The target was an antibiotic biosynthesis monooxygenase from bacteria, or possibly one domain of it: MPAPALAPLPEPPYVAVVFTSLRAAVDPEGYAAAAAAMDGLAAGQPGYLAHEGVRDPATGLGITVSYWRTEADARAWKAVADHRGAQRLGSERWYADYRVVVAEVTRAYRSGPRPPSEPDPGSEPST

The starting design was a 65-residue minibinder: SDEEQRRYIEIMPLILAILKKNGYPKVLYPEFEEIVEAVYKKYKTGSRKELEEIAVKTMREIRSR

The two are predicted to dock like this:
Amino acid sequence: MPAPALAPLPEPPYVAVVFTSLRAAVDPEGYAAAAAAMDGLAAGQPGYLAHEGVRDPATGLGITVSYWRTEADARAWKAVADHRGAQRLGSERWYADYRVVVAEVTRAYRSGPRPPSEPDPGSEPST
Amino acid sequence: SDEEQRRYIEIMPLILAILKKNGYPKVLYPEFEEIVEAVYKKYKTGSRKELEEIAVKTMREIRSR
């Protein structure tokens, strides 16, 4: 399978949606398949920028972050995902608990081999 | 139902793989829903080739609107 890589992101502003959840002990194979398909669909939606996430198999704790151009784009996808996920997938049964945090990203940077004399990647330009 | 949900879970990745293979790597959710409905009607009895034909035909119709 391809090596994992961090998705590129544009210069801010944009929106981050953080979904933190605790899995219930229900249908782990169905969950994995449905989650992968929903990720693939999200990637085709208006305003989508990127998505990353992990789940600890020992505890069931999962953290997923998706990035969207605007809050309206993120909200539109979430409304679809929540409604259709519940109806088609029964996704509410997969979680013992979850929360969603929506944040506007004002500053971001990425590590790399940059010389020490440069400012942080993604720094706001001087005015 | 549980059985309906399980079939939907099985169909989703199949449709996305078919569409990607046939030149549709990015699929809007309303498009996906129409294709799922078309494929779901024949999922139990259709061959893999028949399901692929349905998915691609449906997407072509959607994109021609």
């Amino acid at each position: 399978m391809p090596a994992p890589a961090l998705a590129p992101l544009p210069e801010p502003p944009y929106v981050a949606v953080v979904f933190t959840s605790l899995r219930a002990a229900v249908d782990p194979e169905g969950y994995a398949a449905a989650a992968a398909a929903m990720d693939g669909l999200a990637a085709g939606q208006p305003g989508y920028l990127a998505h990353e996430g992990v789940r600890d198999p020992a505890t069931g704790l999962g953290i997923t972050v998706s990035y969207w151009r605007t809050e309206a784009d993120a909200r539109a996808w979430k409304a679809v995902a929540d409604h259709r996920g519940a109806q088609r997938l029964g996704s509410e049964r997969w979680y013992a608990d979850y929360r969603v945090v929506v944040a506007e990203v004002t500053r971001a940077y990425r590590s790399g081999p940059r010389p020490p004399s440069e400012p942080d990647p993604g720094s706001e330009p001087s005015t | 139902s549980d059985e309906e949900q399980r079939r939907y879970i099985e169909i989703m990745p199949l449709i996305l793989a078919i569409l990607k293979k046939n030149g549709y790597p990015k699929v809007l959710y309303p498009e996906f829903e129409e294709i799922v409905e078309a494929v779901y009607k024949k999922y139990k009895t259709g061959s893999r080739k028949e399901l692929e034909e349905i998915a691609v035909k449906t997407m072509r119709e959607i994109r021609s609107r």

The site was mostly helical. One stretch of the target, from Gly30 to Gly44, presented small alanines and glycines alongside Met38 and Leu41, and led into a loop bearing Gln45 and Pro46. Another contributed the hydrophobic Trp77, Val80, Leu89 and Trp94, interspersed with the positively charged Arg84, Arg88 and Arg93.

All structures and binding outcomes described here were computed, not measured. Each mutant carried a single swap in the binder and was compared with the working design, the best sequence up to that point. At first this was the starting design, which could not be placed on the target with confidence.

The Glu33→Arg mutant, altered in the binder's second helix, was predicted to bind worse. Neither sequence had a reliable position on the target, so there were no contacts to account for the difference, and Glu33 was kept.

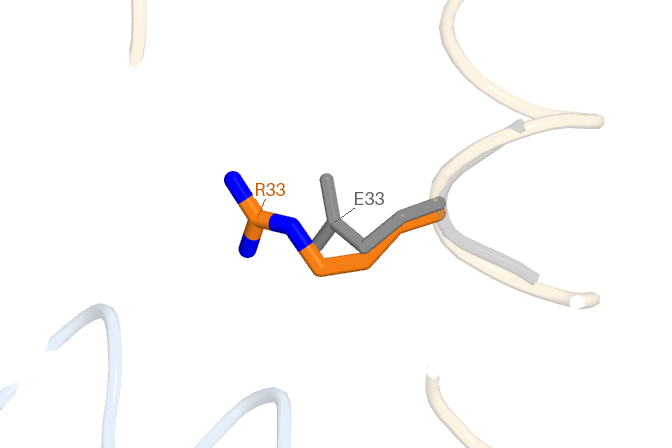
Glu33→Arg, with the old binder laid onto the new pose and no target residue near enough to draw; in the close-ups, the old side chain is gray, the new one orange and target residues blue. These views use one predicted model apiece and draw its polar contacts as dashes; the text follows the consensus of the predictions, so the two can differ.

Val27→Tyr, in the loop between the binder's first two helices, reduced predicted binding. The swap put a large aromatic ring in place of a compact branched side chain, but the binding mode remained uncertain and no structural cause could be assigned. Val27 stayed.

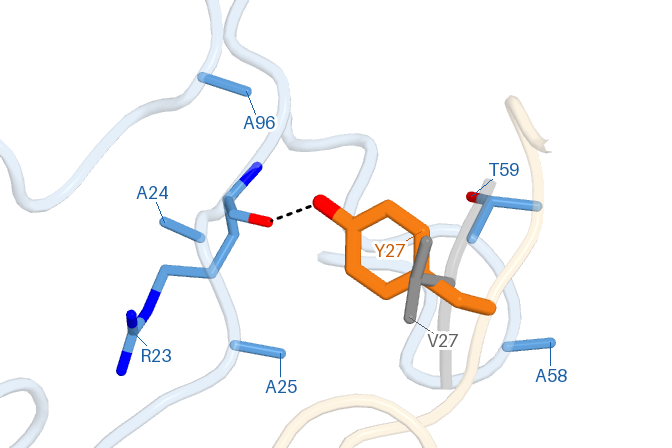
Val27→Tyr, with the old binder laid onto the new pose, near target Arg23, Ala24, Ala25, Ala58, Thr59 and Ala96.

With Pro13→Asn, in the first helix, the modelled interface improved greatly. The binder now took up a well-defined position, in which Asn13 hydrogen-bonded to the backbone of target Ala33 and Ala37 and rested against Ala37. Alanine side chains leave the nearby backbone relatively accessible, which probably suited a short polar partner. Removing proline, which lacks a backbone NH and tends to bend helices, may also have helped. This mutant became the working design.

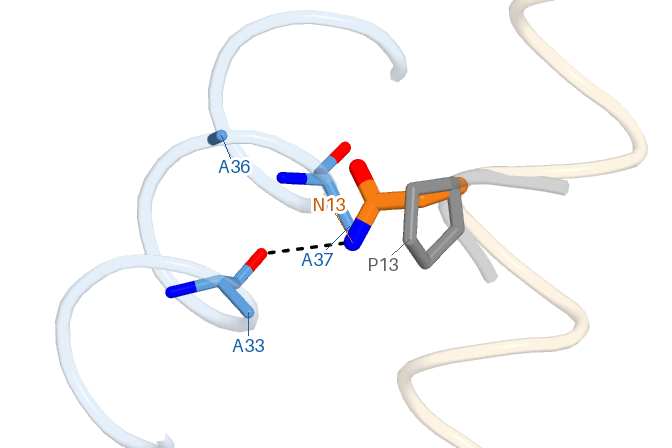
Pro13→Asn beside target Ala33, Ala36 and Ala37.

The Glu33→Val mutant was predicted to bind far worse. In the working design, Glu33 formed a salt bridge with target Arg84; with valine there, the binder no longer had a dependable placement. A need for negative charge opposite Arg84 would fit both this result and the earlier one with arginine, although valine is also a poorer helix former. The glutamate was retained.

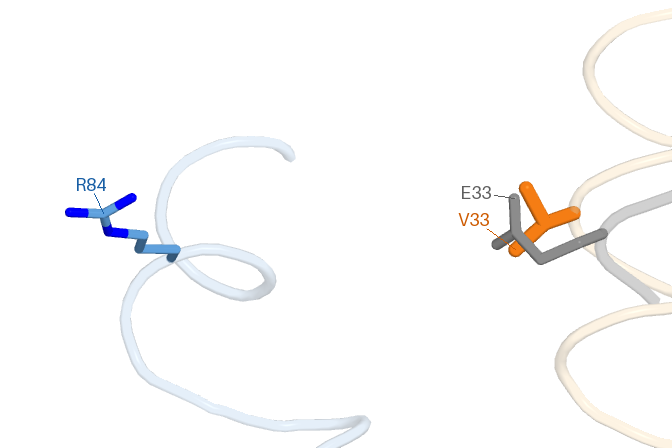
Glu33→Val and target Arg84.

Predicted binding was sharply reduced by Phe32→Trp, in the second helix. Phe32 had lain against target Leu41, whereas the tryptophan mutant could not be confidently positioned. Both side chains are aromatic, so the likely difficulty was fitting the larger indole into a space that suited a phenyl ring. The swap was discarded.

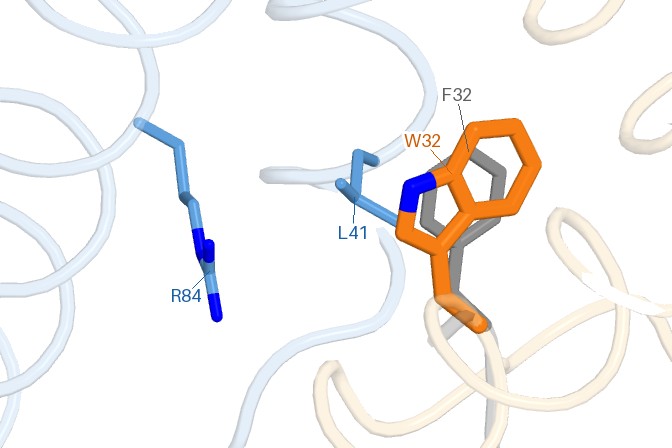
Phe32→Trp near target Leu41 and Arg84.

For Gln5→Ile, near the start of the first helix, the modelled interface deteriorated. Gln5 had both touched target Leu89 and hydrogen-bonded to target Arg93. Isoleucine preserved the contact with Leu89, but its hydrocarbon side chain could not form the hydrogen bond. The added hydrophobicity apparently did not make up for that loss, and Gln5 was kept.

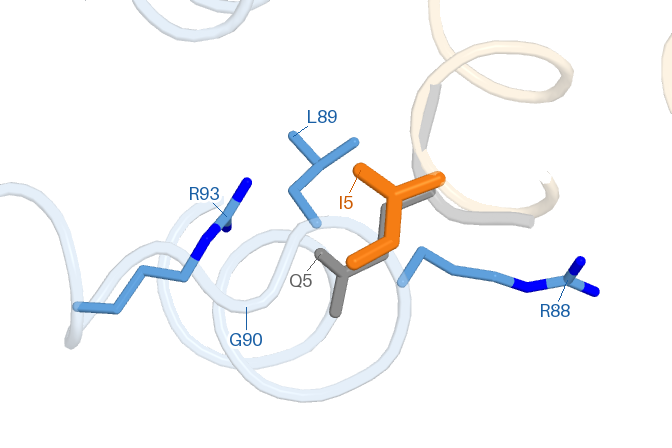
Gln5→Ile among target Arg88, Leu89, Gly90 and Arg93.

The Phe32→Tyr swap gave a mutant predicted to bind much worse. Only a hydroxyl group was added, yet the well-defined binding mode, with the ring against target Leu41, was lost. Like tryptophan, tyrosine is larger than phenylalanine and carries a polar group, so the position seemed intolerant of extra bulk, polarity or both. Phe32 remained.

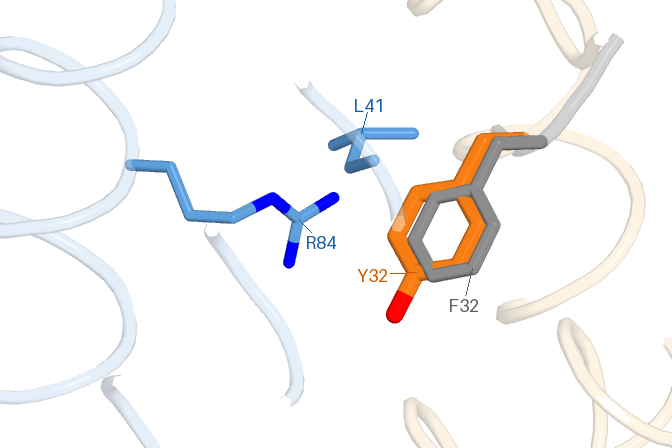
Phe32→Tyr near target Leu41 and Arg84.

Tyr8→Phe, in the first helix, left predicted binding essentially unchanged. Tyr8 had hydrogen-bonded to target Arg84 and packed against Arg84, Arg88 and Leu89. Phenylalanine gave up the interactions with Arg84 but still lay against Arg88 and Leu89. This suggested that the ring supplied most of the residue's value and that the hydrogen bond was dispensable in this background. With no clear gain, the working design kept tyrosine.

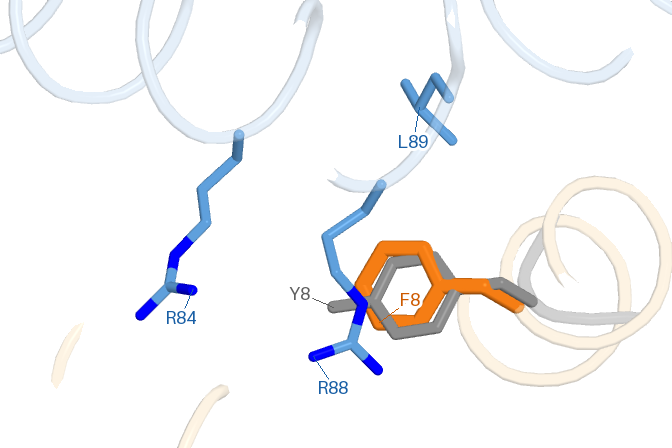
Tyr8→Phe with target Arg84, Arg88 and Leu89.

The Tyr40→Glu mutant, changed farther along the second helix, was predicted to bind better. Tyr40 had made no consistent contact with the target, while Glu40 formed a salt bridge with target Arg88. The gain plausibly came from recruiting an idle position to complement the arginine-rich side of the site. The swap was carried forward together with Asn13.

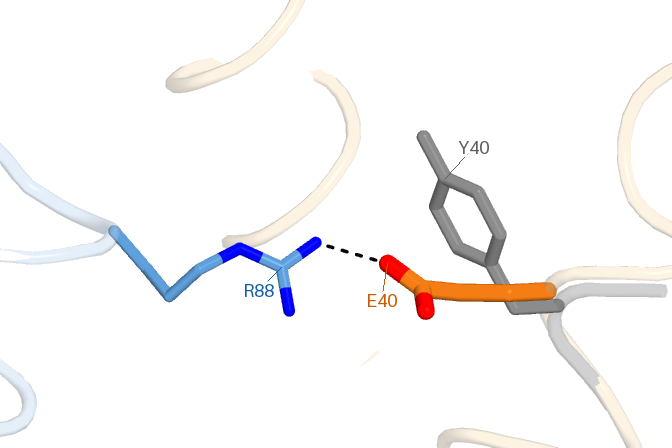
Tyr40→Glu and target Arg88.

Predicted binding was improved by Leu28→Arg, in the binder's loop. Leucine and arginine both rested against target Pro46, so the contacts did not explain the difference. Arginine can pack through the hydrocarbon part of its side chain while leaving its charged end in water, which may have suited this location. Arg28 joined the working design.

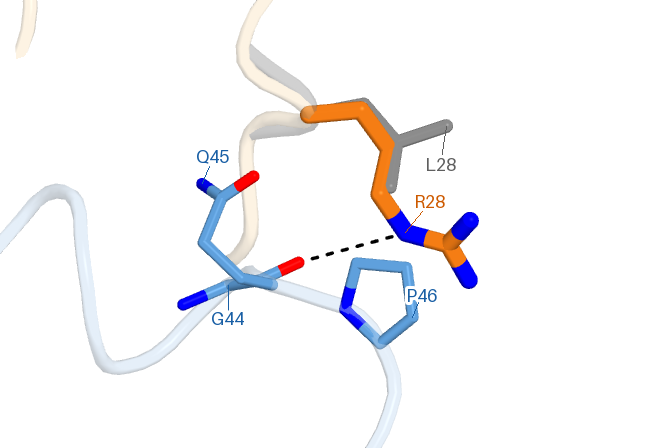
Leu28→Arg beside target Gly44, Gln45 and Pro46.

Arg28→Lys, at the same position, made the modelled interface deteriorate. Lysine conserved the charge but lost the packing against target Pro46 and only grazed Gly44 and Gln45. Elsewhere, binder Ile9 lost contact with target Trp94. Positive charge alone therefore seemed insufficient, and arginine's longer side chain and flat guanidinium group may have fitted the target loop better than either alternative. Arginine was retained.

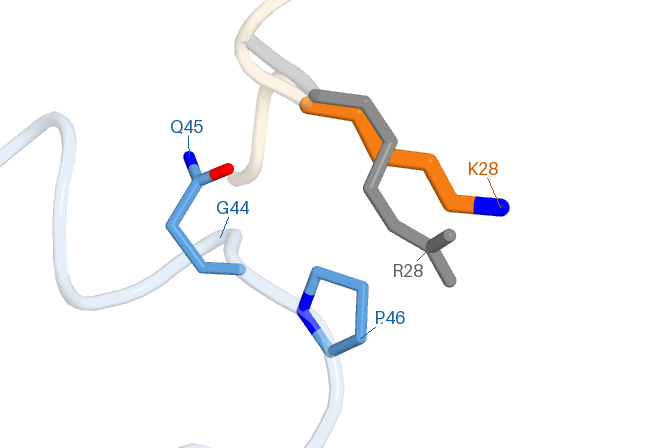
Arg28→Lys beside target Gly44, Gln45 and Pro46.

The Tyr29→Met mutant, altered at the start of the second helix, was predicted to bind about as well as the working design. Tyr29 had packed against target Leu41, Val80 and Arg84, with hydrogen bonds from its side chain to Arg84 and from its backbone to Gln45. Methionine kept the Leu41, Val80 and Gln45 interactions, lost those with Arg84 and reached target Trp77. Binder Leu16 also gained contact with target Leu41. These gains and losses may have cancelled out, and the swap was not adopted.

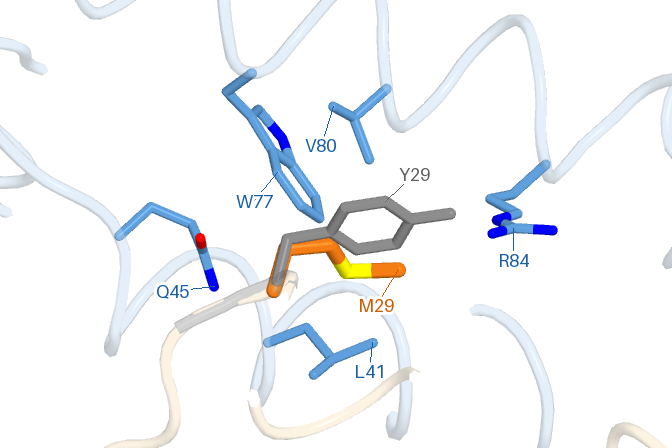
Tyr29→Met among target Leu41, Gln45, Trp77, Val80 and Arg84.

With Tyr29→Val, predicted binding improved. Valine also gave up the interactions with target Arg84, but it kept the backbone hydrogen bond to Gln45 and nestled against Leu41, Gln45 and Val80. Binder Met12 and Phe32 now packed against target Arg84, and binder Leu16 against target Gly40, although binder Ile9 lost contact with target Gly30. Since methionine had brought no benefit, simply removing the ring was probably not enough. The shorter valine may have allowed neighboring residues to settle more closely onto the target. It was carried forward.

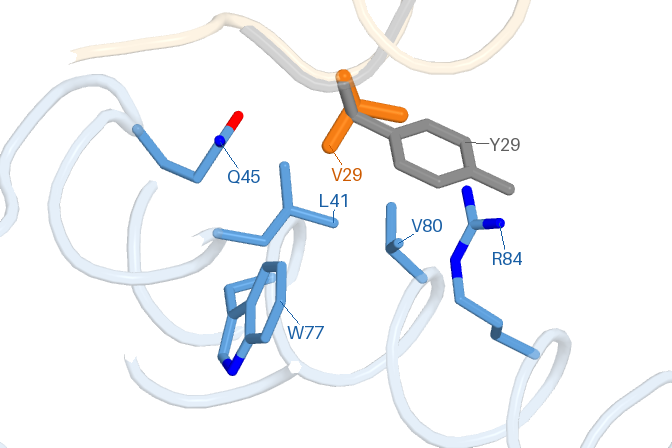
Tyr29→Val among target Leu41, Gln45, Trp77, Val80 and Arg84.

The Val27→Glu mutant was predicted to bind far worse. Val27 had hydrogen-bonded through its backbone to target Gln45, and with glutamate the binder's placement became uncertain. Glutamate has the same backbone groups, so the effect was presumably indirect. A longer, charged side chain may have disturbed the loop that presented them, as the bulky tyrosine might have done earlier. The swap was rejected.

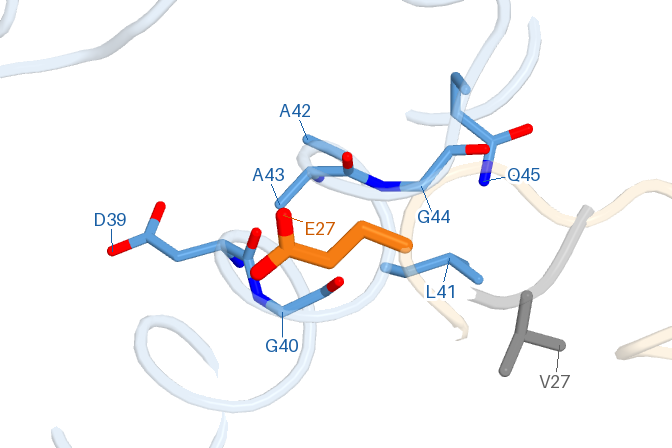
Val27→Glu, with the mutant laid onto the earlier design's pose, near target Asp39 through Gln45.

For Phe32→Gly, the modelled interface deteriorated severely. Phe32 had by now packed against both Leu41 and Arg84 of the target, whereas glycine made no persistent contact. Binder Tyr8 lost its hydrogen bond and packing with target Arg84, and binder Ile9 lost target Trp94. New contacts from binder Gln5 to target Arg88 and binder Met12 to target Leu41 did not compensate. Glycine may also have loosened the helix. Together with the tryptophan and tyrosine mutants, this pointed to a space closely matched to phenylalanine, which was kept.

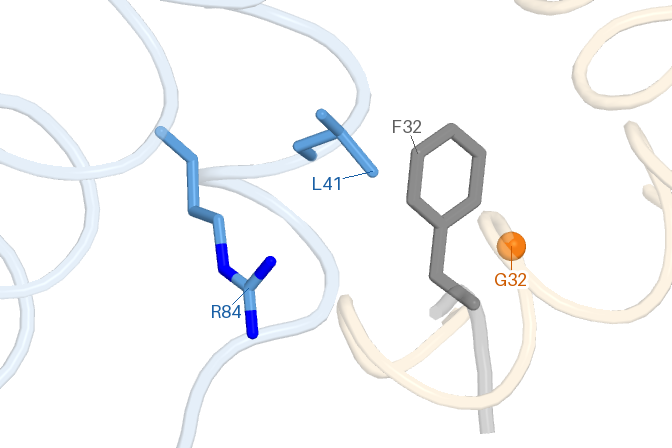
Phe32→Gly near target Leu41 and Arg84.

Val27→Ala reduced predicted binding. The backbone hydrogen bond to target Gln45 survived, but contacts were lost between binder Ile9 and target Trp94 and between binder Phe32 and target Arg84. These indirect effects, along with the tyrosine and glutamate results, suggested that valine's size and shape helped to hold the loop and seat the helices. Val27 was retained.

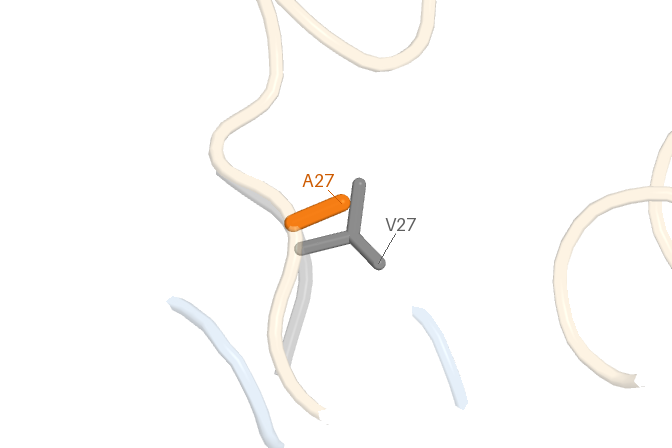
Val27→Ala, with no target residue near enough to draw.

The best design overall combined Pro13→Asn, Tyr40→Glu, Leu28→Arg and Tyr29→Val. It had a confidently modelled interface and was predicted to bind far better than the starting design.

Its sequence was: SDEEQRRYIEIMNLILAILKKNGYPKVRVPEFEEIVEAVEKKYKTGSRKELEEIAVKTMREIRSR

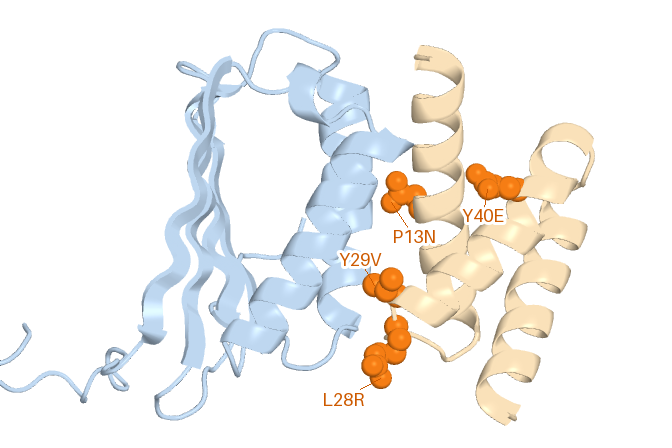
The whole final complex, with the target in pale blue, the binder in pale orange and the side chains that differ from the starting design as orange spheres.

Taken together, the predictions favored a binder with a close-fitting hydrophobic center and polar partners for the target's backbone and arginines. The center called for phenylalanine at binder position 32, against target Leu41 and Arg84, and a small hydrophobic residue such as valine at 29, against Leu41 and Val80. In the first helix, the preferred residues were asparagine at 13, bonding to the backbone of target Ala33, and glutamine at 5, bonding to target Arg93. Either tyrosine or phenylalanine served at 8, against target Arg88 and Leu89. Binder Ile9, Met12, Leu16 and Lys26 added packing but were never varied.

The predictions also favored glutamates at binder positions 33 and 40, opposite target Arg84 and Arg88. In the loop they favored valine at 27, with its backbone bonded to target Gln45, and arginine at 28, against target Pro46. The choices to avoid, by predicted binding, were proline at 13, a larger ring or glycine at 32, loss of the negative charge at 33, isoleucine at 5, lysine in place of arginine at 28, and bulky, acidic or undersized replacements for Val27.